# Fitting a minibinder to an ArsR family transcriptional regulator

How can a small helical protein cover a surface that mixes oily side chains, exposed backbone and positive charge? Burying nonpolar groups is generally favorable, but polar groups that lose their water need new partners. This site on an ArsR family transcriptional regulator from Actinomycetes poses that problem for an 87-residue minibinder.

Target sequence: MTLLHPARDQIELVDVLAALGHPVRARIVRGLASGEERFCGSLLPGVPKSTLTHHWRVLRESGVIRQRPEGRKLYITLRRADLDARFPGLLDLFLSEPPPPMPTAPEDHPAEADHH

Starting binder sequence: IQEVVEKAIRGELSEAELKEILEGWTPDETDSLYFYVQAVMDDLALEHRRRGGASSEARRRYYREDRRLRRLARNVDRLGREIRRAR

Predicted structure:
């Protein structure tokens, strides 16, 4: 089954900037910058799964990442070619900055983890 | 292997069958299934929004599937924890 991702021409700058504008998502994107295909379970072992689910959704819907199910794993990659084509230089500028401090993750009982 | 994952997503596995399968998986693989179910839920929600849920039948179908997938995600997470505790 193929998961839905925005087409290159559907990727909007404001959505990309919003997706990159969070310390957890910034760390995820920097972990993917090597170009290696990673899987969702390996990137941030200290972050609760419910919190990661939100961040995966934001990154995927913005067009920053692609998720690909294969076998027992859900692989993720940075959509660098698409981002470079739509916004030349944006991703390189973002990656050249020092990572922000990691925020304190919500504990295992976030009453309303919904972010709007 | 991928066929088993797709059966789980389609609701074609009982909880007992799912538990037996997950006993042979690593925690990373179990977490990947959890995240995949969540991504399928996101796609379902996006398609529902795009179509507007115009008919009552379409809305009931969406809510039924959304509820089933939410339960599947909870079961994968719970079973994964139970299996790790039993070791």
């Amino acid at each position: 089954m193929t998961l839905l991702h925005p087409a290159r021409d559907q990727i909007e700058l404001v959505d990309v900037l919003a997706a990159l504008g969070h310390p957890v998502r910034a760390r995820i994107v920097r972990g993917l910058a090597s170009g290696e295909e990673r899987f969702c379970g390996s990137l941030l072992p200290g972050v609760p799964k419910s919190t990661l689910t939100h961040h995966w959704r934001v990154l995927r819907e913005s067009g920053v990442i692609r998720q690909r199910p294969e076998g027992r794993k859900l692989y993720i990659t940075l959509r660098r070619a698409d981002l470079d084509a739509r916004f030349p230089g944006l991703l390189d500028l973002f990656l050249s900055e020092p990572p922000p401090p990691m925020p304190t993750a919500p504990e295992d009982h976030p009453a309303e983890a919904d972010h709007h | 292997i991928q066929e088993v994952v797709e059966k789980a997503i389609r609701g074609e596995l009982s909880e007992a069958e799912l538990k037996e399968i997950l006993e042979g998986w690593t925690p990373d693989e179990t977490d990947s299934l959890y995240f995949y179910v969540q991504a399928v839920m996101d796609d379902l929600a996006l398609e529902h929004r795009r179509r507007g849920g115009a008919s009552s039948e379409a809305r009931r179908r969406y809510y039924r599937e959304d509820r089933r997938l939410r339960r599947l995600a909870r079961n994968v997470d719970r079973l994964g924890r139970e299996i790790r505790r039993a070791r």

The binder meets the target mainly through its third helix, which lies against helical residues from Lys49 to Arg60, strand residues around Arg72 and the target's N-terminal loop. All structures and binding outcomes here are computed, and none has been measured in the laboratory. Each mutant is compared with the template, meaning the best design so far, and substitutions always refer to the binder.

## 1. p.Asp43Tyr

What happens when an aspartate in helix 3 becomes a bulky aromatic residue?

Predicted binding is reduced. Asp43 touches the target's Leu3 and Leu4, hydrogen-bonds to the Leu4 backbone and forms a salt bridge with Arg60. Tyrosine retains only the packing against Leu4, which suggests that a large ring cannot replace a short side chain able to bond to the backbone. The starting design remains the template.

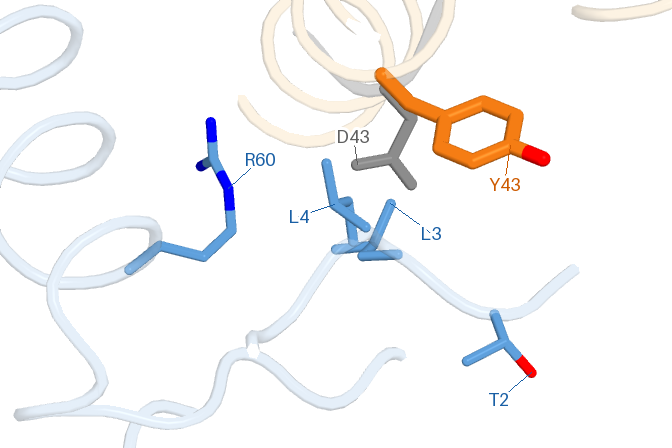
The p.Asp43Tyr site, with the old side chain gray, the new one orange and target residues Thr2, Leu3, Leu4 and Arg60 blue. Each close-up shows one of several predicted models, with close polar atoms joined by dashes; some don't hold up in repeat predictions, and the text doesn't count them.

## 2. p.Phe35Leu

Can leucine stand in for phenylalanine in helix 3?

The mutant has lower predicted affinity. Phe35 nestles among the target's Cys40, Lys49, Leu52 and Trp56, whereas leucine reaches only Cys40. Both side chains are hydrophobic, so the size and flat shape of the ring probably matter for filling this pocket. Phe35 stays.

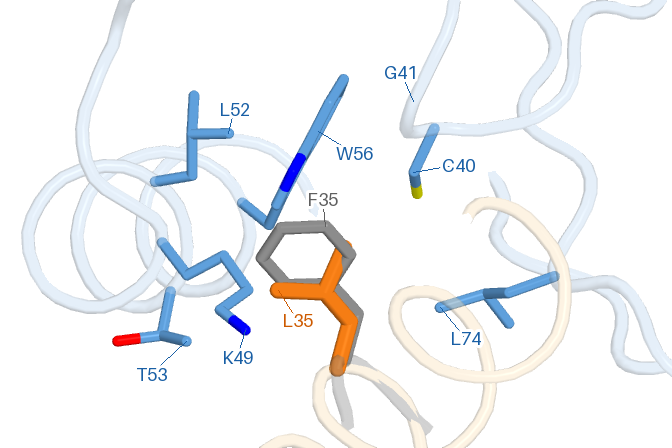
The p.Phe35Leu substitution among target residues including Cys40, Lys49, Leu52 and Trp56.

## 3. p.Gly24Gln

Does adding a side chain to this glycine in helix 2 matter?

Predicted binding is essentially unchanged. Position 24 hydrogen-bonds to the target's Arg72 through its own backbone, which glutamine can do as well as glycine. Elsewhere, binder Ser32 gains contact with target Leu74 to no evident benefit, and the template keeps glycine.

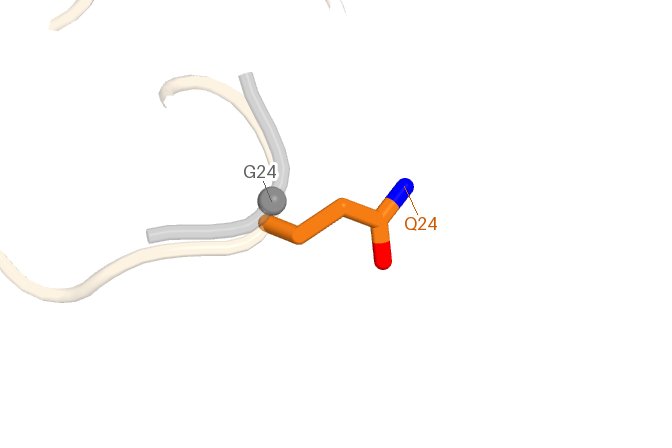
The p.Gly24Gln substitution, with no target residue near enough to be drawn.

## 4. p.Gln38Leu

How does the design respond when an amide in helix 3 gives way to a hydrocarbon?

By the model, it is less likely to bind. Both residues rest against the target's Thr53, so the contacts do not explain the difference. A polar side chain may be a better neighbor for the threonine hydroxyl. Gln38 is retained.

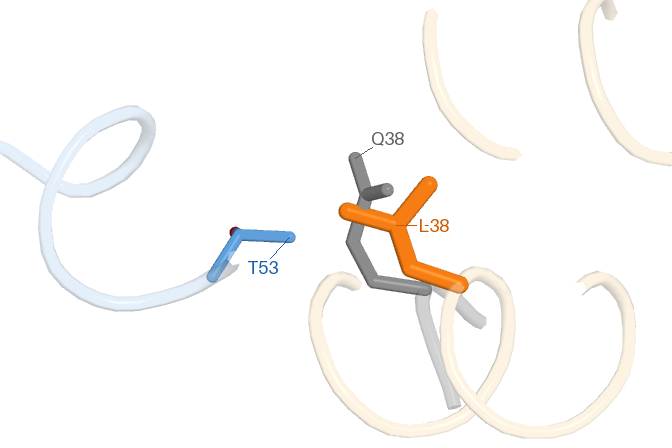
The p.Gln38Leu substitution beside target Thr53.

## 5. p.Glu29Trp

What follows from replacing an acid early in helix 3 with tryptophan?

Predicted binding is much weaker. Tryptophan still lies against the target's Arg72 and Lys73, but it cannot make glutamate's salt bridge to Arg72. The backbone of binder Gly24 also loses its hydrogen bond to that arginine. This basic patch seems to need an opposite charge, and the substitution is dropped.

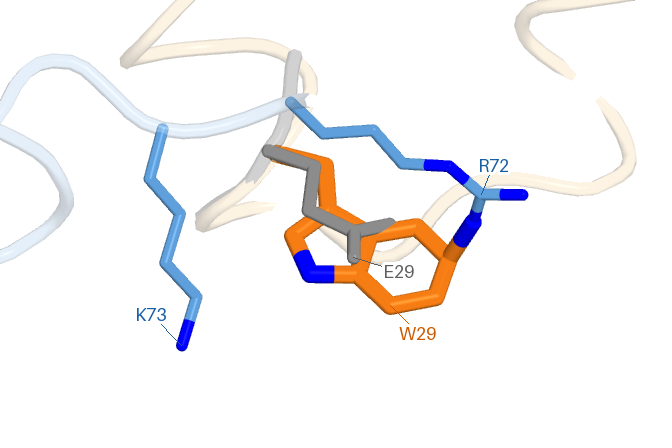
The p.Glu29Trp substitution next to target Arg72 and Lys73.

## 6. p.Arg49His

Farther along helix 3, what does exchanging arginine for histidine do?

Predicted affinity stays about level, and the template stands. The binder's Arg49 only grazes target Glu61, and histidine makes no lasting contact. Salt bridges from binder Asp42 to target Arg57 and from binder Asp43 to target Arg60 also disappear, suggesting that neither is essential.

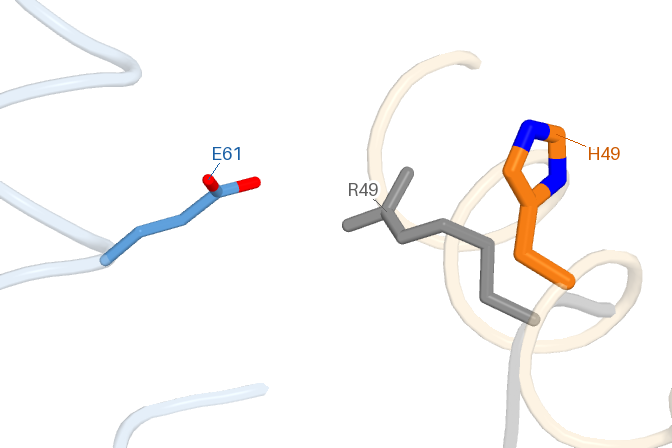
The p.Arg49His substitution near target Glu61.

## 7. p.Tyr36Phe

Does it matter whether this ring in helix 3 carries a hydroxyl?

Removing it leaves predicted binding much the same. Phenylalanine preserves the packing against the target's Leu3, Pro69 and Leu74 and adds Met1, while binder Glu6 loses its bond to the Met1 backbone. The ring appears to do most of the work on this nonpolar surface. The template keeps Tyr36.

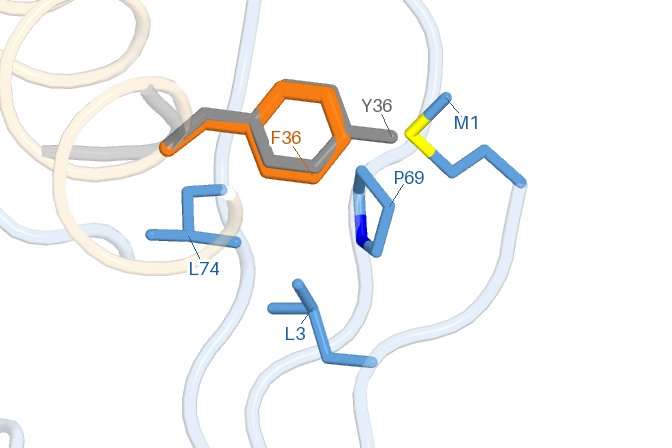
The p.Tyr36Phe substitution with target Met1, Leu3, Pro69 and Leu74.

## 8. p.Val5Ile

What is the effect of a slightly larger branched residue in helix 1?

The model finds the mutant about as likely to bind as the template. Val5 brushes the target's Gly71, and isoleucine brushes Arg72 as well. Such glancing contacts probably bury too little surface to count, and valine stays.

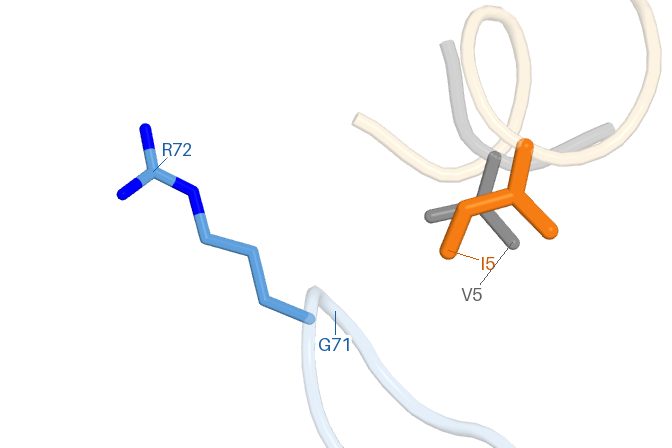
The p.Val5Ile substitution near target Gly71 and Arg72.

## 9. p.Ile1Tyr/p.Gly24Asp/p.Arg49His

How do substitutions at the N-terminus and in helices 2 and 3 act together?

Predicted affinity is far lower, and none is kept. Where Ile1 touches the target's Gly71 and Arg72, Tyr1 hydrogen-bonds to their backbones and lies along Arg72, Lys73 and Leu74. Asp24 keeps its backbone bond to target Arg72, and His49 loses a faint contact with target Glu61.

Meanwhile, binder Asp43 loses its salt bridge to target Arg60, and binder Asp42 sits near the like charge of Glu61. These shifts do not clearly explain so large a drop. Although p.Arg49His is neutral alone, no single substitution can be blamed.

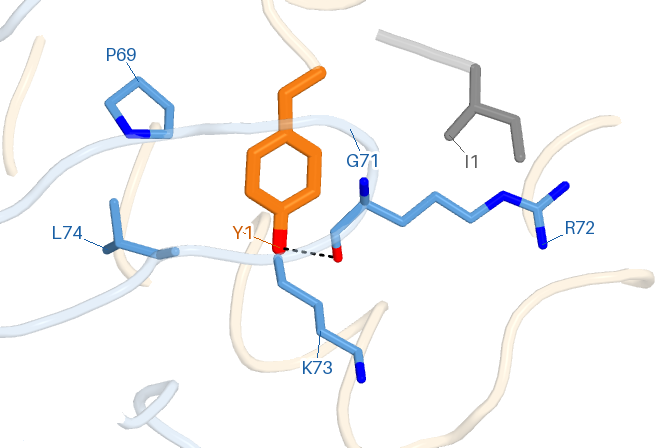
The p.Ile1Tyr site, with the old binder overlaid on the new pose, beside target Pro69, Gly71, Arg72, Lys73 and Leu74.

## 10. p.Gln2Tyr

What does an aromatic ring do at the start of helix 1?

Predicted binding is improved. Gln2 only skims the target's Pro69 and Gly71, while tyrosine settles against Gly71. Glycine leaves its backbone accessible, and covering it may account for the gain, which comes despite the loss of the salt bridge between binder Asp42 and target Arg57. This mutant becomes the template.

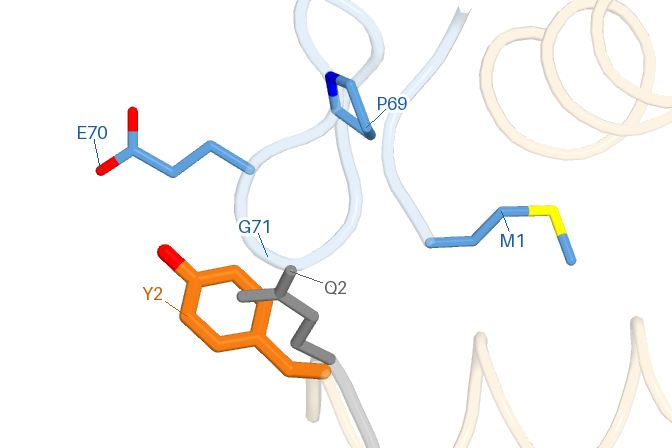
The p.Gln2Tyr substitution with target Met1, Pro69, Glu70 and Gly71.

## 11. p.Ile9Asn

Does turning a hydrophobic residue of helix 1 polar make a difference?

There is little change in predicted affinity. Ile9 scarcely reaches the target's Met1, and asparagine has no steady partner on the target. Binder Tyr2 loses its packing on target Gly71 as binder Ile1 gains a backbone bond there and contact with target Leu74, so the shifts may cancel. Ile9 remains.

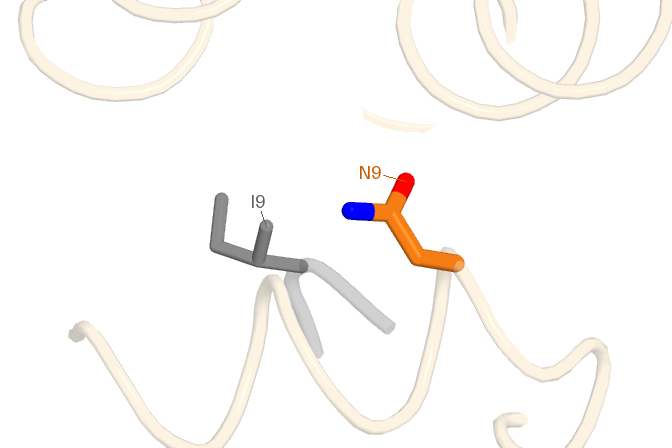
The p.Ile9Asn site, with the old binder overlaid on the new pose and no target residue close enough to draw.

## 12. p.Asp28Glu/p.Asp43Leu/p.Arg50Lys

What comes of two charge-preserving swaps and an acid-to-leucine change, all in helix 3?

Together they weaken predicted binding and are discarded. Glu28 stays against target Phe39 and gains a salt bridge to Lys73, while Lys50 gives up a light touch on target Leu4. Leu43 loses aspartate's bonds to the target's Leu4 backbone and Arg60, and only grazes Thr2 and Leu4. That loss echoes mutant 1 and is a plausible cause, though it is not isolated here.

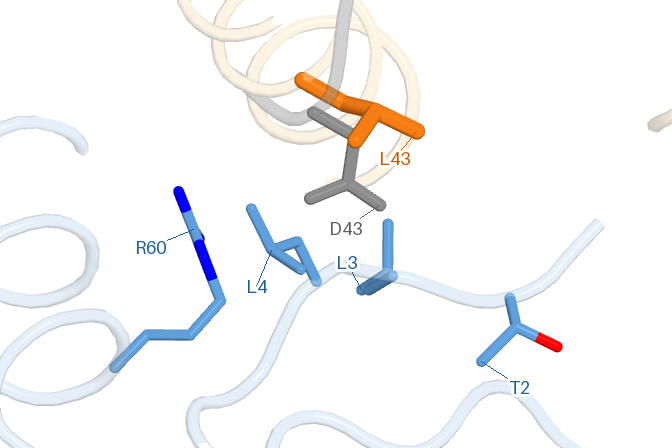
The p.Asp43Leu substitution with target Thr2, Leu3, Leu4 and Arg60.

## 13. p.Glu29Asp

What if the acid at position 29 is one carbon shorter?

Predicted binding is stronger. Glutamate forms a salt bridge only with the target's Arg72, whereas aspartate pairs with both Arg72 and Lys73, although it packs less against the lysine. The shorter chain appears to place its charge better between them. Asp29 joins Tyr2 in the template.

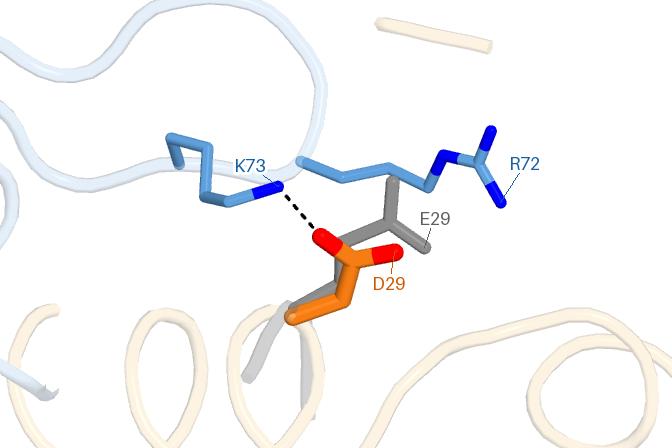
The p.Glu29Asp substitution beside target Arg72 and Lys73.

## 14. p.Glu6Thr

How does threonine fare in place of this glutamate in helix 1?

Modelled binding is about the same. Glu6 touches the target's Met1 and hydrogen-bonds to its backbone, and threonine does neither. A bond to a chain end, which is often mobile, may be worth little. The template retains Glu6.

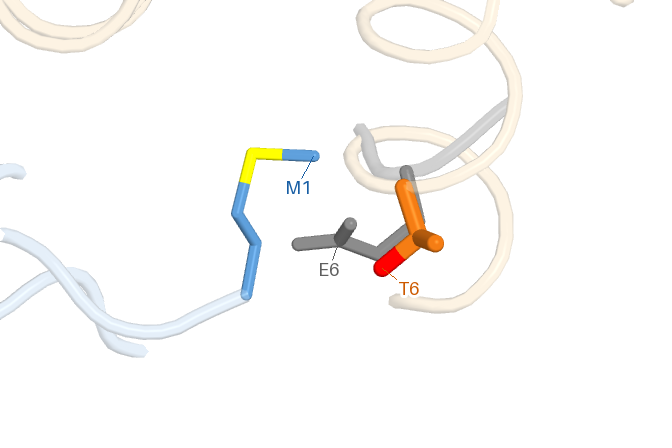
The p.Glu6Thr substitution near target Met1.

## 15. p.Asp28Phe

What results from trading this aspartate early in helix 3 for phenylalanine?

The mutant is less likely to bind, by the model. Asp28 lies against the target's Phe39, and the new ring touches both Phe39 and Gly41, so lost packing is not the explanation. Removing negative charge near the target's basic strand may be the cost. Asp28 stays.

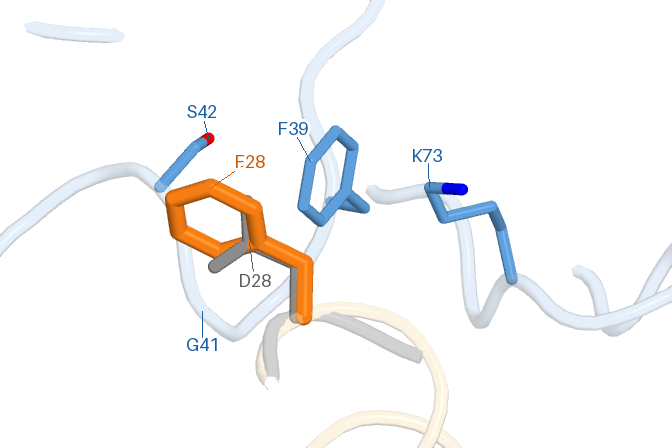
The p.Asp28Phe substitution with target Phe39, Gly41, Ser42 and Lys73.

## 16. p.Asp42Met

Can flexible, uncharged methionine replace an acid midway along helix 3?

Predicted affinity falls, so aspartate is kept. Methionine spreads across the target's Arg57, Arg60 and Glu61 but gives up the salt bridge to Arg60. Hydrogen bonds from binder Gly24 to target Arg72 and from binder Tyr36 to target Met1 also vanish. Wider packing apparently does not repay these polar losses.

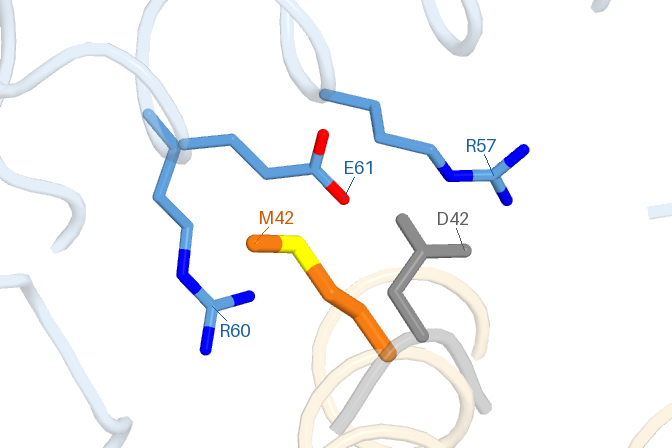
The p.Asp42Met substitution facing target Arg57, Arg60 and Glu61.

## 17. p.Asp43Thr

How does position 43 respond to a small residue bearing a hydroxyl?

Predicted affinity is higher, and Thr43 enters the template. Threonine gives up the salt bridge to the target's Arg60 but keeps the hydrogen bond to the Leu4 backbone, and it packs against Met1 and Leu4. Binder Tyr36 and Leu44 gain contacts with target Leu74 and Met1, respectively.

Tyrosine and leucine both lack the backbone bond, which suggests that it matters more here than charge does. Threonine's methyl group may also suit the nonpolar surroundings.

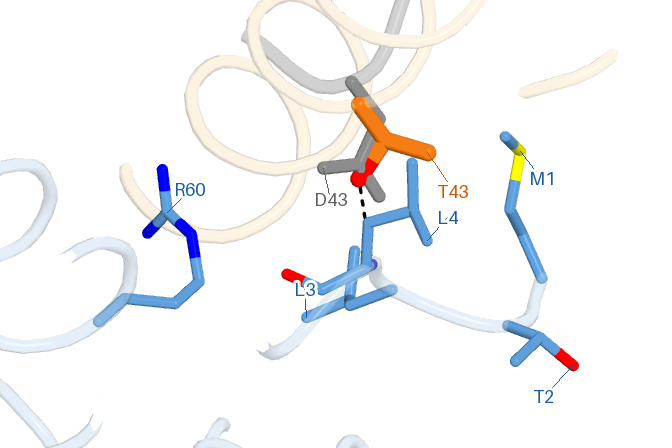
The p.Asp43Thr substitution with target Met1, Thr2, Leu3, Leu4 and Arg60.

## 18. p.Tyr2Glu/p.Gly24Gln/p.Ser32Asp

What happens when helices 1 and 3 each gain an acid and helix 2 gains an amide?

The model rates this mutant more likely to bind, and all three substitutions are carried forward. Asp32 keeps serine's contacts with the target's Lys73 and Leu74, including the bond to the Leu74 backbone, and adds packing on Phe39 and a bond to the Gly41 backbone. Glu2 rests on target Pro69, where Tyr2 by now only brushes Gly71, and binder Ile1 gains contacts with target Pro69, Gly71 and Leu74.

Gln24, neutral alone in an earlier template, preserves its backbone bond to target Arg72. Asp32 offers an attractive explanation, but the gain can be assigned only to the set.

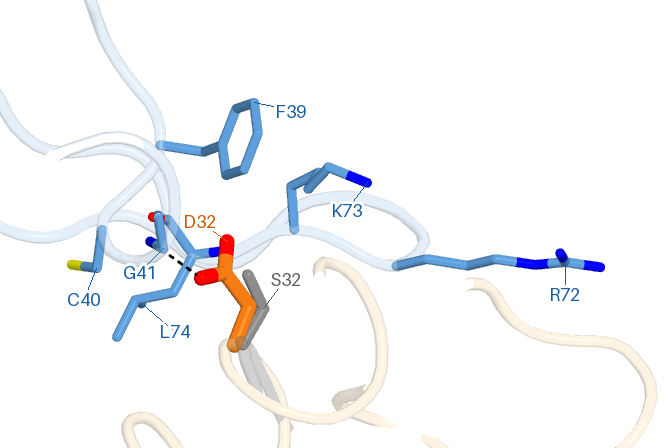
The p.Ser32Asp substitution among target residues including Phe39, Gly41, Lys73 and Leu74.

## 19. p.Asp29Gln

Can a neutral amide take the place of the acid at position 29?

Predicted binding is reduced, and Asp29 stays. Glutamine still touches the target's Arg72, but the salt bridges to Arg72 and Lys73 are gone, and binder Ile1 loses much of its hold on that strand. Binder Glu2 picks up a salt bridge to Arg72, apparently without making up the loss. As with tryptophan, missing charge at position 29 is the likely cause.

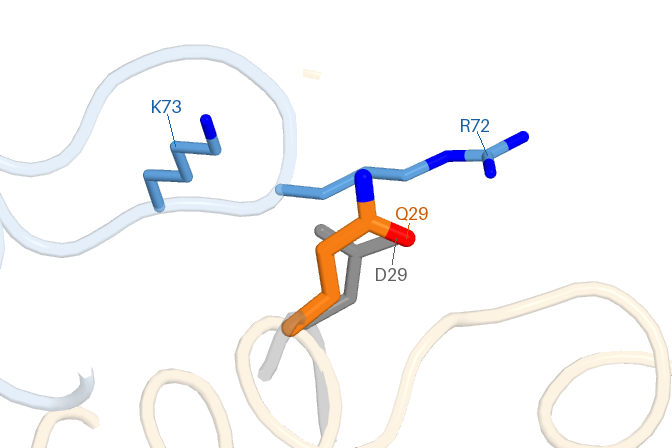
The p.Asp29Gln substitution beside target Arg72 and Lys73.

## The resulting design

The best design overall is mutant 18, which differs from the start by p.Gln2Glu/p.Gly24Gln/p.Glu29Asp/p.Ser32Asp/p.Asp43Thr. Its predicted binding is far stronger than that of the starting design, and its interface is modelled with confidence.

Final binder sequence: IEEVVEKAIRGELSEAELKEILEQWTPDDTDDLYFYVQAVMDTLALEHRRRGGASSEARRRYYREDRRLRRLARNVDRLGREIRRAR

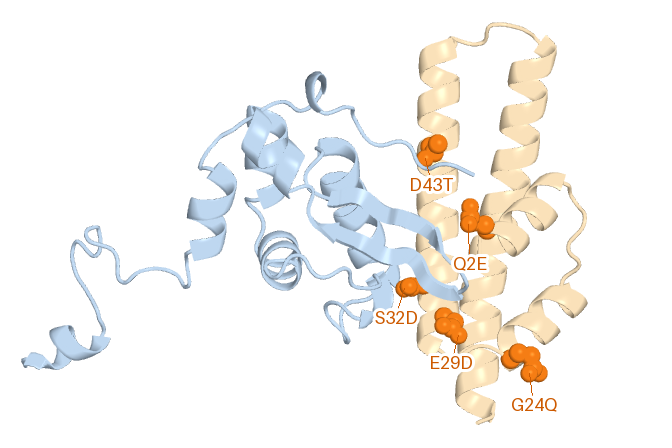
The whole final complex, with the target pale blue, the binder pale orange and side chains that differ from the start as orange spheres.

## What this target wants from a binder

The predictions favor an interface carried by helix 3, with aromatic residues at its center. Phenylalanine at position 35 fills the pocket formed by the target's Cys40, Lys49, Leu52 and Trp56, and either tyrosine or phenylalanine at 36 covers target Leu3, Pro69 and Leu74.

Around these rings, they favor short polar side chains: aspartate at 29 for the target's Arg72 and Lys73, aspartate at 42 for its Arg60, and threonine at 43 for its Leu4 backbone. Aspartate at 32, bonded to the target backbone at Gly41 and Leu74, is favored as part of a set with Glu2 and Gln24. The binder's first two residues add contact along the target's strand, while single substitutions at 5, 6, 9, 24 and 49 make little predicted difference.

The predictions argue against removing the charge at 29 or 42, shrinking the ring at 35, or placing large hydrophobic residues at 28, 38 or 43. At these polar positions, matching the target's charges and backbone groups appears to be worth more than touching extra surface.